Sequence changes in a nanobody against a nuclear transport factor 2 family protein

The target is a nuclear transport factor 2 family protein from Flavobacteriaceae, possibly a single domain of it: MNPKKVLAKKYFIAFHNGNINEVHSYLTEDCMVQYGIEKPIKAREFFKQTAVMISTLKFETRNFYTSPNSNKVLVDFSYTTPNTEKDTSKTIDAIDIISFDRNNKIKNITVIPNQ

The starting nanobody, numbered sequentially along its chain: QVQLQESGGGLVQAGGSLRLSCTASGRTSSINVMGWFRQAPGKDREFVAAIYTSSGISDNAGSVKGRFTISRDNAKNTVYLQMNSLKPEDTAVYYCAAQRTFVLRTEEQYSYWGQGTQVTVSS

Every structure and every verdict on binding here is computed, not measured.

The first mutant is Arg100→Met, in the nanobody's CDR3, where the arginine lies against target Glu38 and forms a salt bridge with it. The model suggests that the swap lowers affinity, so the starting design remains the current lead. Methionine only grazes target Tyr35, Glu38 and Gln115, and the likely trouble is that a charge pair has gone with nothing to replace it.

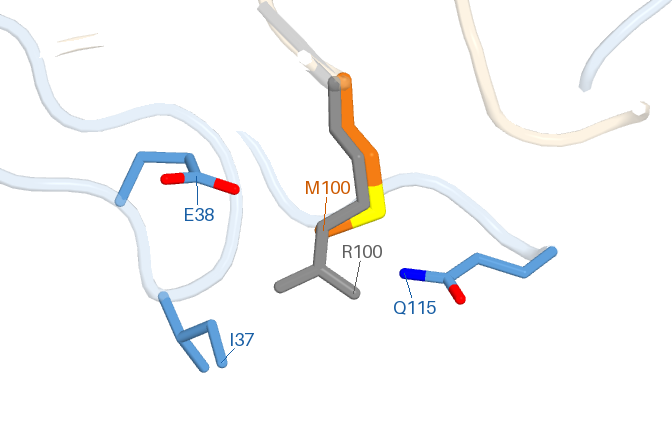
Arg100→Met, with the old side chain in gray, the new one in orange, and target Ile37, Glu38 and Gln115 in blue. The close-ups each come from a single predicted structure, whose polar contacts are dashed; the discussion ignores those that don't recur across predictions.

In Asn32→Arg/Val103→Leu, the CDR1 asparagine being replaced just brushes target Tyr35, while the CDR3 valine nestles against target Ile41, Phe46 and Gln49. Of the two designs, the current lead is by far the better predicted binder. The mutant cannot be placed reliably on the target, so there are no new contacts to read. Either larger side chain might crowd the interface, but I cannot separate them.

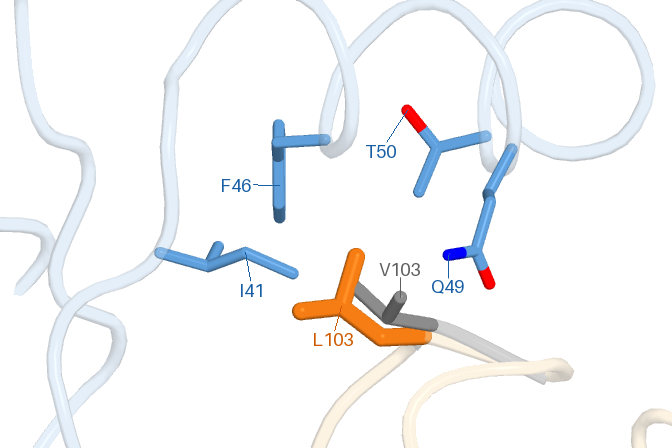
Val103→Leu, with target Ile41, Phe46, Gln49 and Thr50.

Ser29→Asp changes a CDR1 residue that has no consistent contact with the target. I read the prediction as a non-event for binding, and the serine stays. Aspartate finds no partner either, which probably explains the indifference, although binder Thr101 does stop leaning on target Glu38.

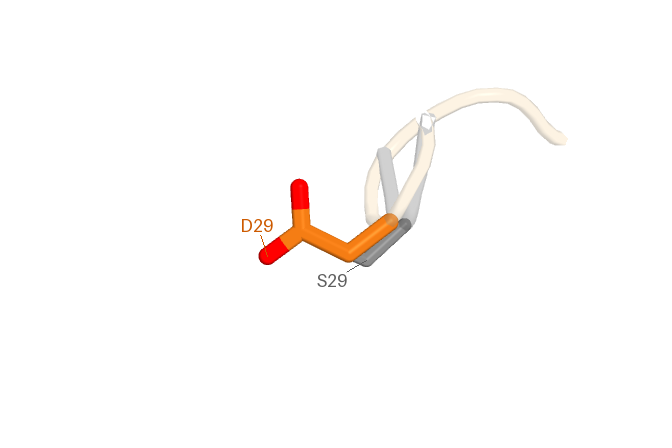
Ser29→Asp, with no target residue near enough to draw.

Phe102→Leu/Ser111→Asp alters CDR3, where the phenylalanine rests on target Tyr35 and Met53 and the serine hydrogen-bonds to target Glu38. Modelled affinity falls, and neither swap is kept. Leucine holds both of the ring's partners and adds target Phe46, while in CDR2, Ile57 gains target Met53 and Ser54 loses target Thr81. My suspicion falls on Asp111, which gives up a hydrogen bond and sets a negative charge beside the target's glutamate.

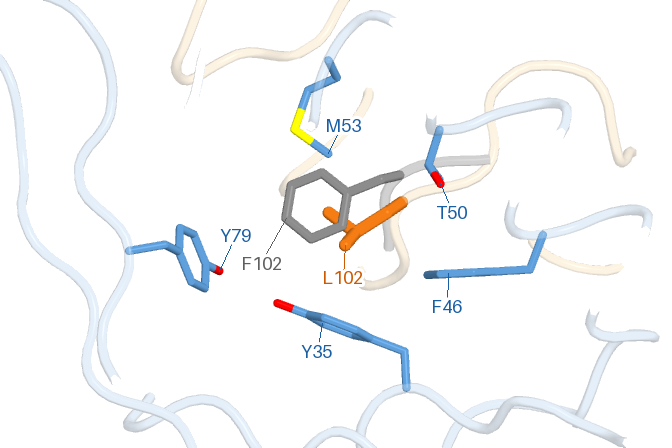
Phe102→Leu among target Tyr35, Phe46, Thr50, Met53 and Tyr79.

Ser55→Pro replaces a CDR2 serine that only skims target Pro82 and Thr84. Here the better predicted binder is the mutant, which becomes the current lead. Proline settles against target Met53, Thr56 and Pro82. Its nonpolar ring probably covers surface that the small, polar serine leaves bare, and its restricted backbone may also steady the loop.

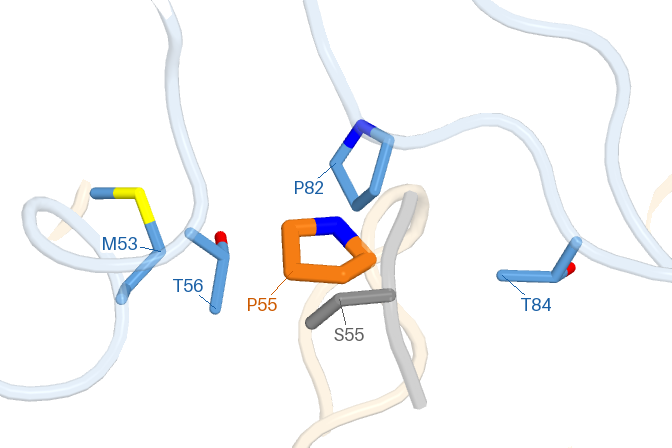
Ser55→Pro beside target Met53, Thr56, Pro82 and Thr84.

On that background comes Ser29→Lys/Phe102→Leu. The serine now lightly touches target Lys90 and Gln115, and the phenylalanine sits against target Tyr35, Met53 and Tyr79. As I see it, predicted binding is about unchanged, and the pair is not carried forward. Lysine finds no stable contact, leucine trades target Tyr79 for Phe46, and binder Ile57 again reaches target Met53. Leucine seems an adequate filler for this hydrophobic patch, which strengthens the case against Asp111 in the earlier pair.

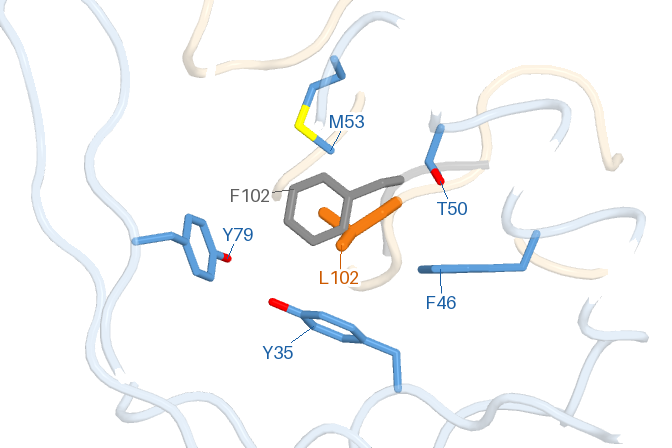
Phe102→Leu, with target Tyr35, Phe46, Thr50, Met53 and Tyr79.

Gln99→Ser/Arg105→Lys takes out a CDR3 glutamine with no regular partner on the target and an arginine that makes a backbone hydrogen bond to target Gln49. The model puts affinity higher than before, and both swaps enter the current lead. Yet Ser99 has no regular partner either, and Lys105 makes the same backbone bond. The contacts do not explain the gain or say which swap supplies it.

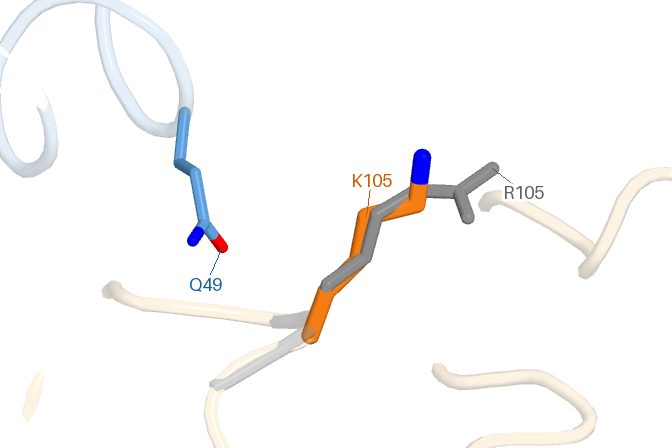
Arg105→Lys next to target Gln49.

Ser29→Lys/Ser30→Arg puts positive charges into CDR1, where both serines graze target Gln115 and Ser29 also grazes target Lys90. Neither design is clearly the better predicted binder, so the current lead stands. Arg30 lies against target Gln115, while Lys29 holds on to nothing. An extra contact with this polar residue at the end of the target chain is apparently worth little.

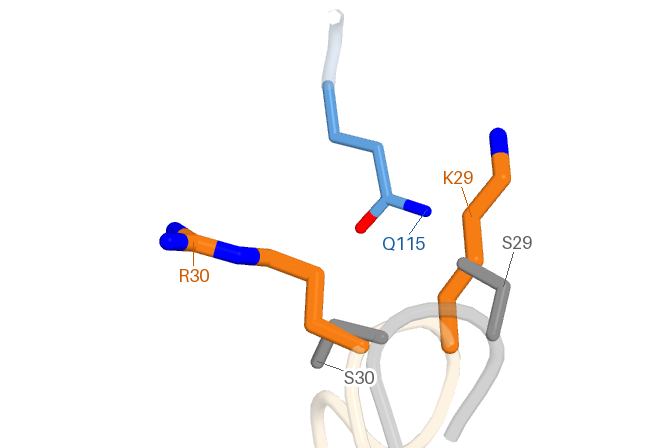
Ser29→Lys/Ser30→Arg, with target Gln115.

Ser30→Gln/Gln109→Tyr changes the same serine near target Gln115, along with a CDR3 glutamine that hydrogen-bonds to the backbone of target Lys39 and rests on target Ile41. I take this as a predicted loss for binding, and both swaps are dropped. Gln30 makes no lasting contact. Tyr109 spreads over target Lys39, Pro40 and Ile41 and bonds to the Pro40 backbone instead. Binder Ile57 gains target Met53, but binder Thr106 loses target Ile41. The bulky ring may disturb a fit that suits glutamine, although the pairing leaves the blame uncertain.

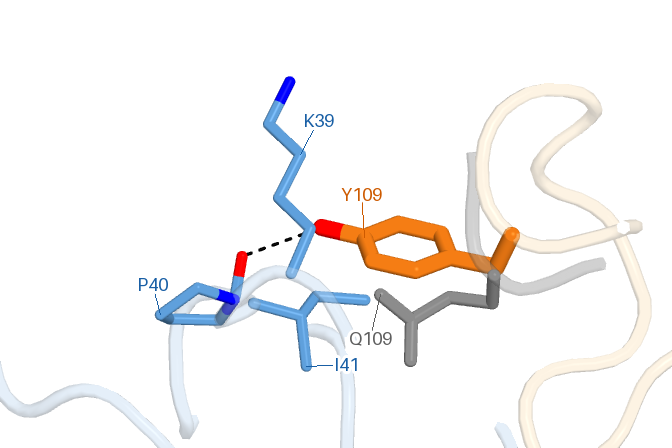
Gln109→Tyr alongside target Lys39, Pro40 and Ile41.

Ser30→Gly/Thr101→Gly removes the serine side chain that brushes target Gln115 and a CDR3 threonine that leans on target Tyr35 and Glu38. The model suggests that affinity rises, and this mutant becomes the current lead. Gly30 makes a backbone hydrogen bond to target Gln115, while Gly101 scarcely meets the threonine's old partners. Around target Glu38 the bonding reorganizes: binder Ser99 gains a hydrogen bond, binder Arg100 and Ser111 gain backbone hydrogen bonds, and the Arg100 salt bridge disappears. The room and flexibility of glycine may let CDR3 close around the glutamate, compensating for the charge pair, but neither swap can be credited alone.

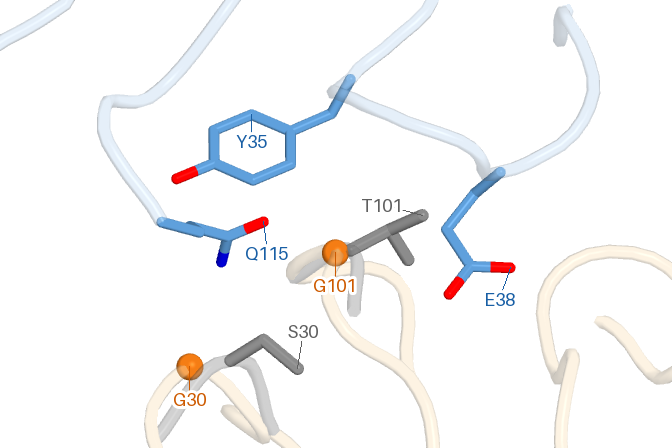
Ser30→Gly/Thr101→Gly, with target Tyr35, Glu38 and Gln115.

Tyr52→Phe/Pro55→Ala returns to CDR2, where both residues contact target Met53 and the proline also covers target Thr56 and Pro82. The current lead is much the better predicted binder and is retained. Both new residues still reach Met53, and binder Ser54 picks up target Thr81, but alanine loses Thr56 and Pro82. Given what proline achieves on its own, its removal is the likelier cause, though the missing tyrosine hydroxyl may contribute.

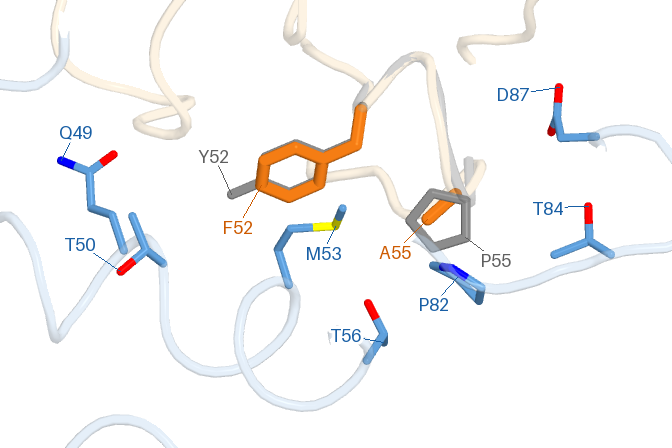
Tyr52→Phe/Pro55→Ala, with target Gln49, Thr50, Met53, Thr56, Pro82, Thr84 and Asp87.

Phe102→Met/Tyr112→Val replaces the CDR3 ring seated on target Tyr35, Met53 and Tyr79, and a tyrosine that just reaches target Ile37. To my eye the prediction is a draw, and the current lead stays. Methionine keeps the ring's partners and adds target Phe46. Val112 has no steady contact, and binder Ser99 loses its bond to target Glu38. As with leucine, position 102 seems to need hydrophobic bulk more than aromaticity.

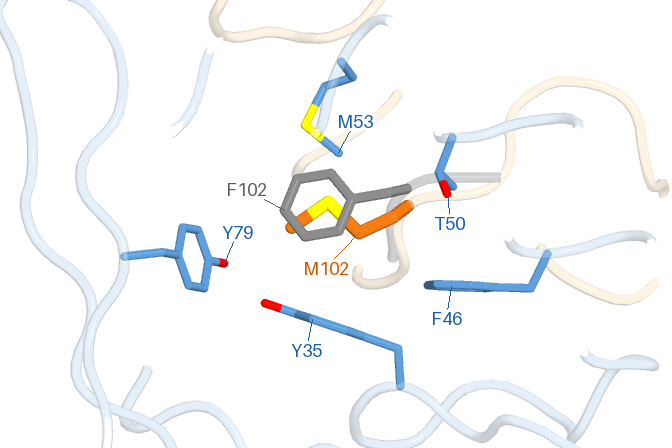
Phe102→Met among target Tyr35, Phe46, Thr50, Met53 and Tyr79.

In Thr106→Val/Tyr110→Gln, the outgoing CDR3 threonine touches target Ile41 and hydrogen-bonds to target Gln49, while the tyrosine skims target Glu38. Modelled affinity drops sharply, and the pair is discarded. Neither new residue keeps a stable contact, and the nanobody shifts on the target. Its framework Phe47 meets target Lys48 and Gln49, and its Phe102 gains a backbone bond to target Glu38. Meanwhile binder Pro55 leaves target Thr56, and framework Arg72 and Asn74 lose their salt bridge and hydrogen bond to target Asp87. Valine is close to threonine in shape, so the hydroxyl may be an anchor, though Tyr110 could equally be supporting the loop.

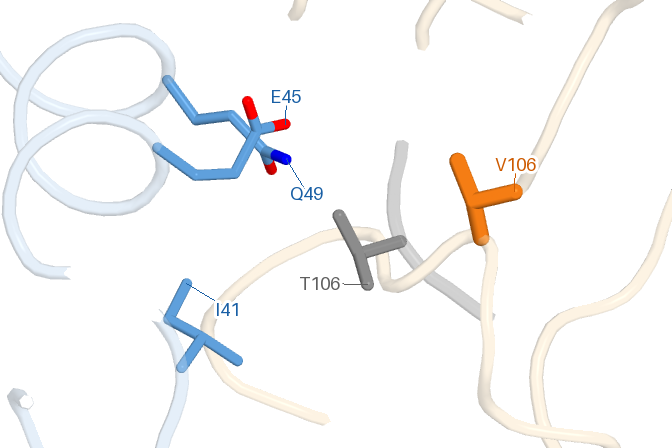
Thr106→Val, with target Ile41, Glu45 and Gln49.

Tyr110→Lys/Ser111→Lys changes two CDR3 neighbors of target Glu38: the tyrosine grazes it, and the serine makes side-chain and backbone hydrogen bonds to it. The prediction favors the current lead by a wide margin, so neither lysine is kept. Lys110 hardly reaches the glutamate, Lys111 has no consistent partner, and binder Ser99 loses its bond too. Binder Arg100 and Pro55 come off target Ile37 and Thr56 respectively, while binder Ile57 gains target Met53 and Thr56 and binder Thr106 gains target Glu45. Mutants with either charge at 111 fare worse, suggesting that serine's size and bonding geometry matter more than charge complementarity.

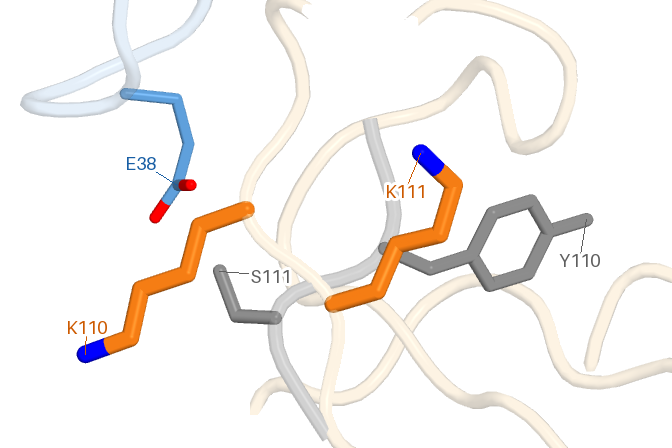
Tyr110→Lys/Ser111→Lys near target Glu38, with the old binder overlaid on the new pose.

Ser54→Lys/Gln109→Ile replaces a CDR2 serine now resting on target Asp87, and the CDR3 glutamine that bonds to the target's Lys39 backbone and contacts its Ile41. I see a large predicted loss for binding, and the current lead is unchanged. Lys54 lies along target Thr81 and Asp87 and bonds to the backbone of target Thr88, but Ile109 only brushes target Glu38 and Lys39. In the binder, Ser99 loses its bond to target Glu38, Ser111 its backbone bond there, and Arg100 its contact with target Ile37. Both mutants lacking Gln109 do worse, so I suspect it holds this part of CDR3 in place, though neither isolates it.

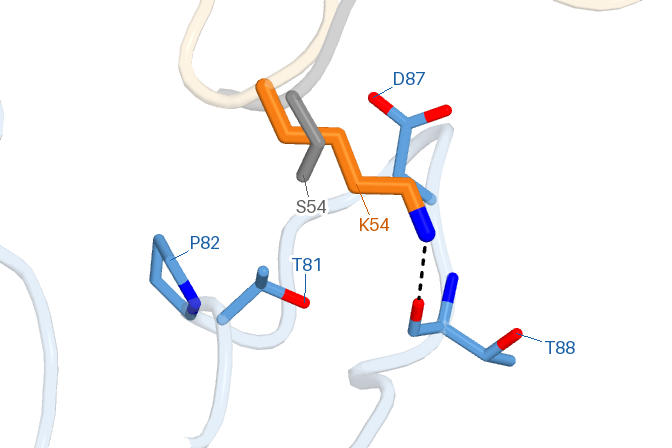
Ser54→Lys beside target Thr81, Pro82, Asp87 and Thr88.

Arg100→Gln/Leu104→Thr changes CDR3 residues that make backbone hydrogen bonds to target Glu38 and Gln49 respectively, with the arginine also lying on target Ile37. The model leaves affinity about where it was, and the swaps are not adopted. Gln100 and Thr104 reproduce all of those contacts. Losing the arginine probably costs less than in the starting design because its salt bridge is already gone, and a backbone bond can survive a change of side chain.

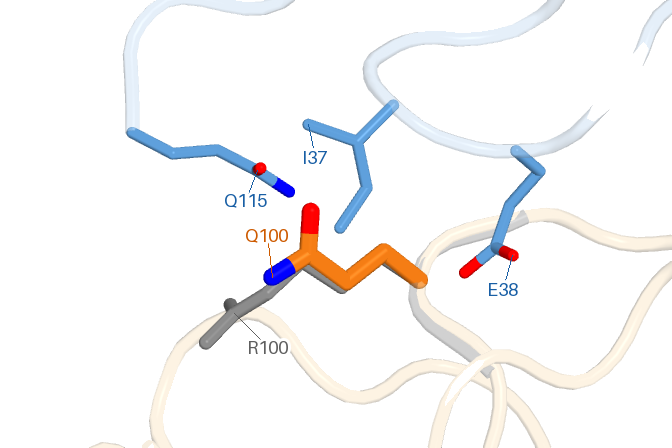
Arg100→Gln, with target Ile37, Glu38 and Gln115.

The best design overall is Ser30→Gly/Ser55→Pro/Gln99→Ser/Thr101→Gly/Arg105→Lys. It is predicted to bind far better than the starting nanobody, and its interface is modelled with confidence.

Its sequence: QVQLQESGGGLVQAGGSLRLSCTASGRTSGINVMGWFRQAPGKDREFVAAIYTSPGISDNAGSVKGRFTISRDNAKNTVYLQMNSLKPEDTAVYYCAASRGFVLKTEEQYSYWGQGTQVTVSS

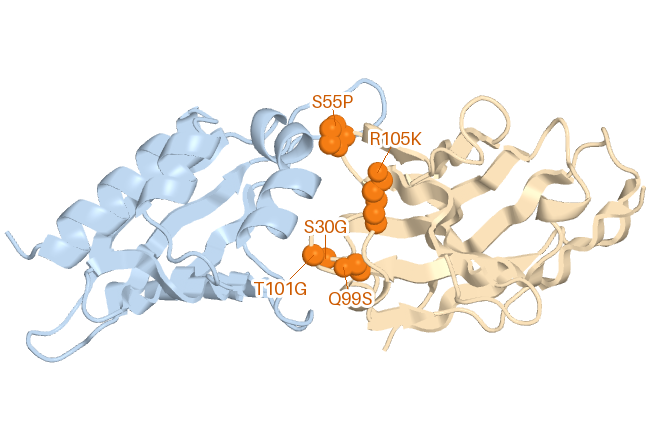
The whole final complex, with the target in pale blue, the nanobody in pale orange, and side chains that differ from the start as orange spheres.

For this target, the predictions favor snug hydrophobic packing combined with well-placed hydrogen bonds. The clearest single preference is proline at binder position 55, covering target Met53, Thr56 and Pro82. Position 102 suits a sizeable hydrophobic side chain against target Tyr35 and Met53, with phenylalanine, leucine and methionine all apparently acceptable. Binder Tyr52 and Ile57 extend the packing over target Met53 and Val52, and binder Val103 over target Ile41 and Phe46, though none is tested alone.

Around target Glu38, the favored arrangement uses small residues: serines at binder positions 99 and 111, glycine at 101, and a backbone bond from arginine or glutamine at 100. It also keeps the amide of binder Gln109 on the target's Lys39 backbone, and the hydroxyl of binder Thr106 on target Gln49, alongside backbone bonds from positions 104 and 105. Framework Arg72 and Asn74 hold target Asp87, and binder Gly30 reaches target Gln115, while position 29 seems indifferent to charge.

The predictions argue against a charge at binder position 111, against tyrosine or isoleucine at 109, and against giving up an interaction with target Glu38 without replacing it. They also strongly disfavor the paired swaps tried at 32 and 103, at 52 and 55, and at 106 and 110. New contacts alone are a poor guide here, since several mutants that gain them while losing established hydrogen bonds are predicted to bind worse.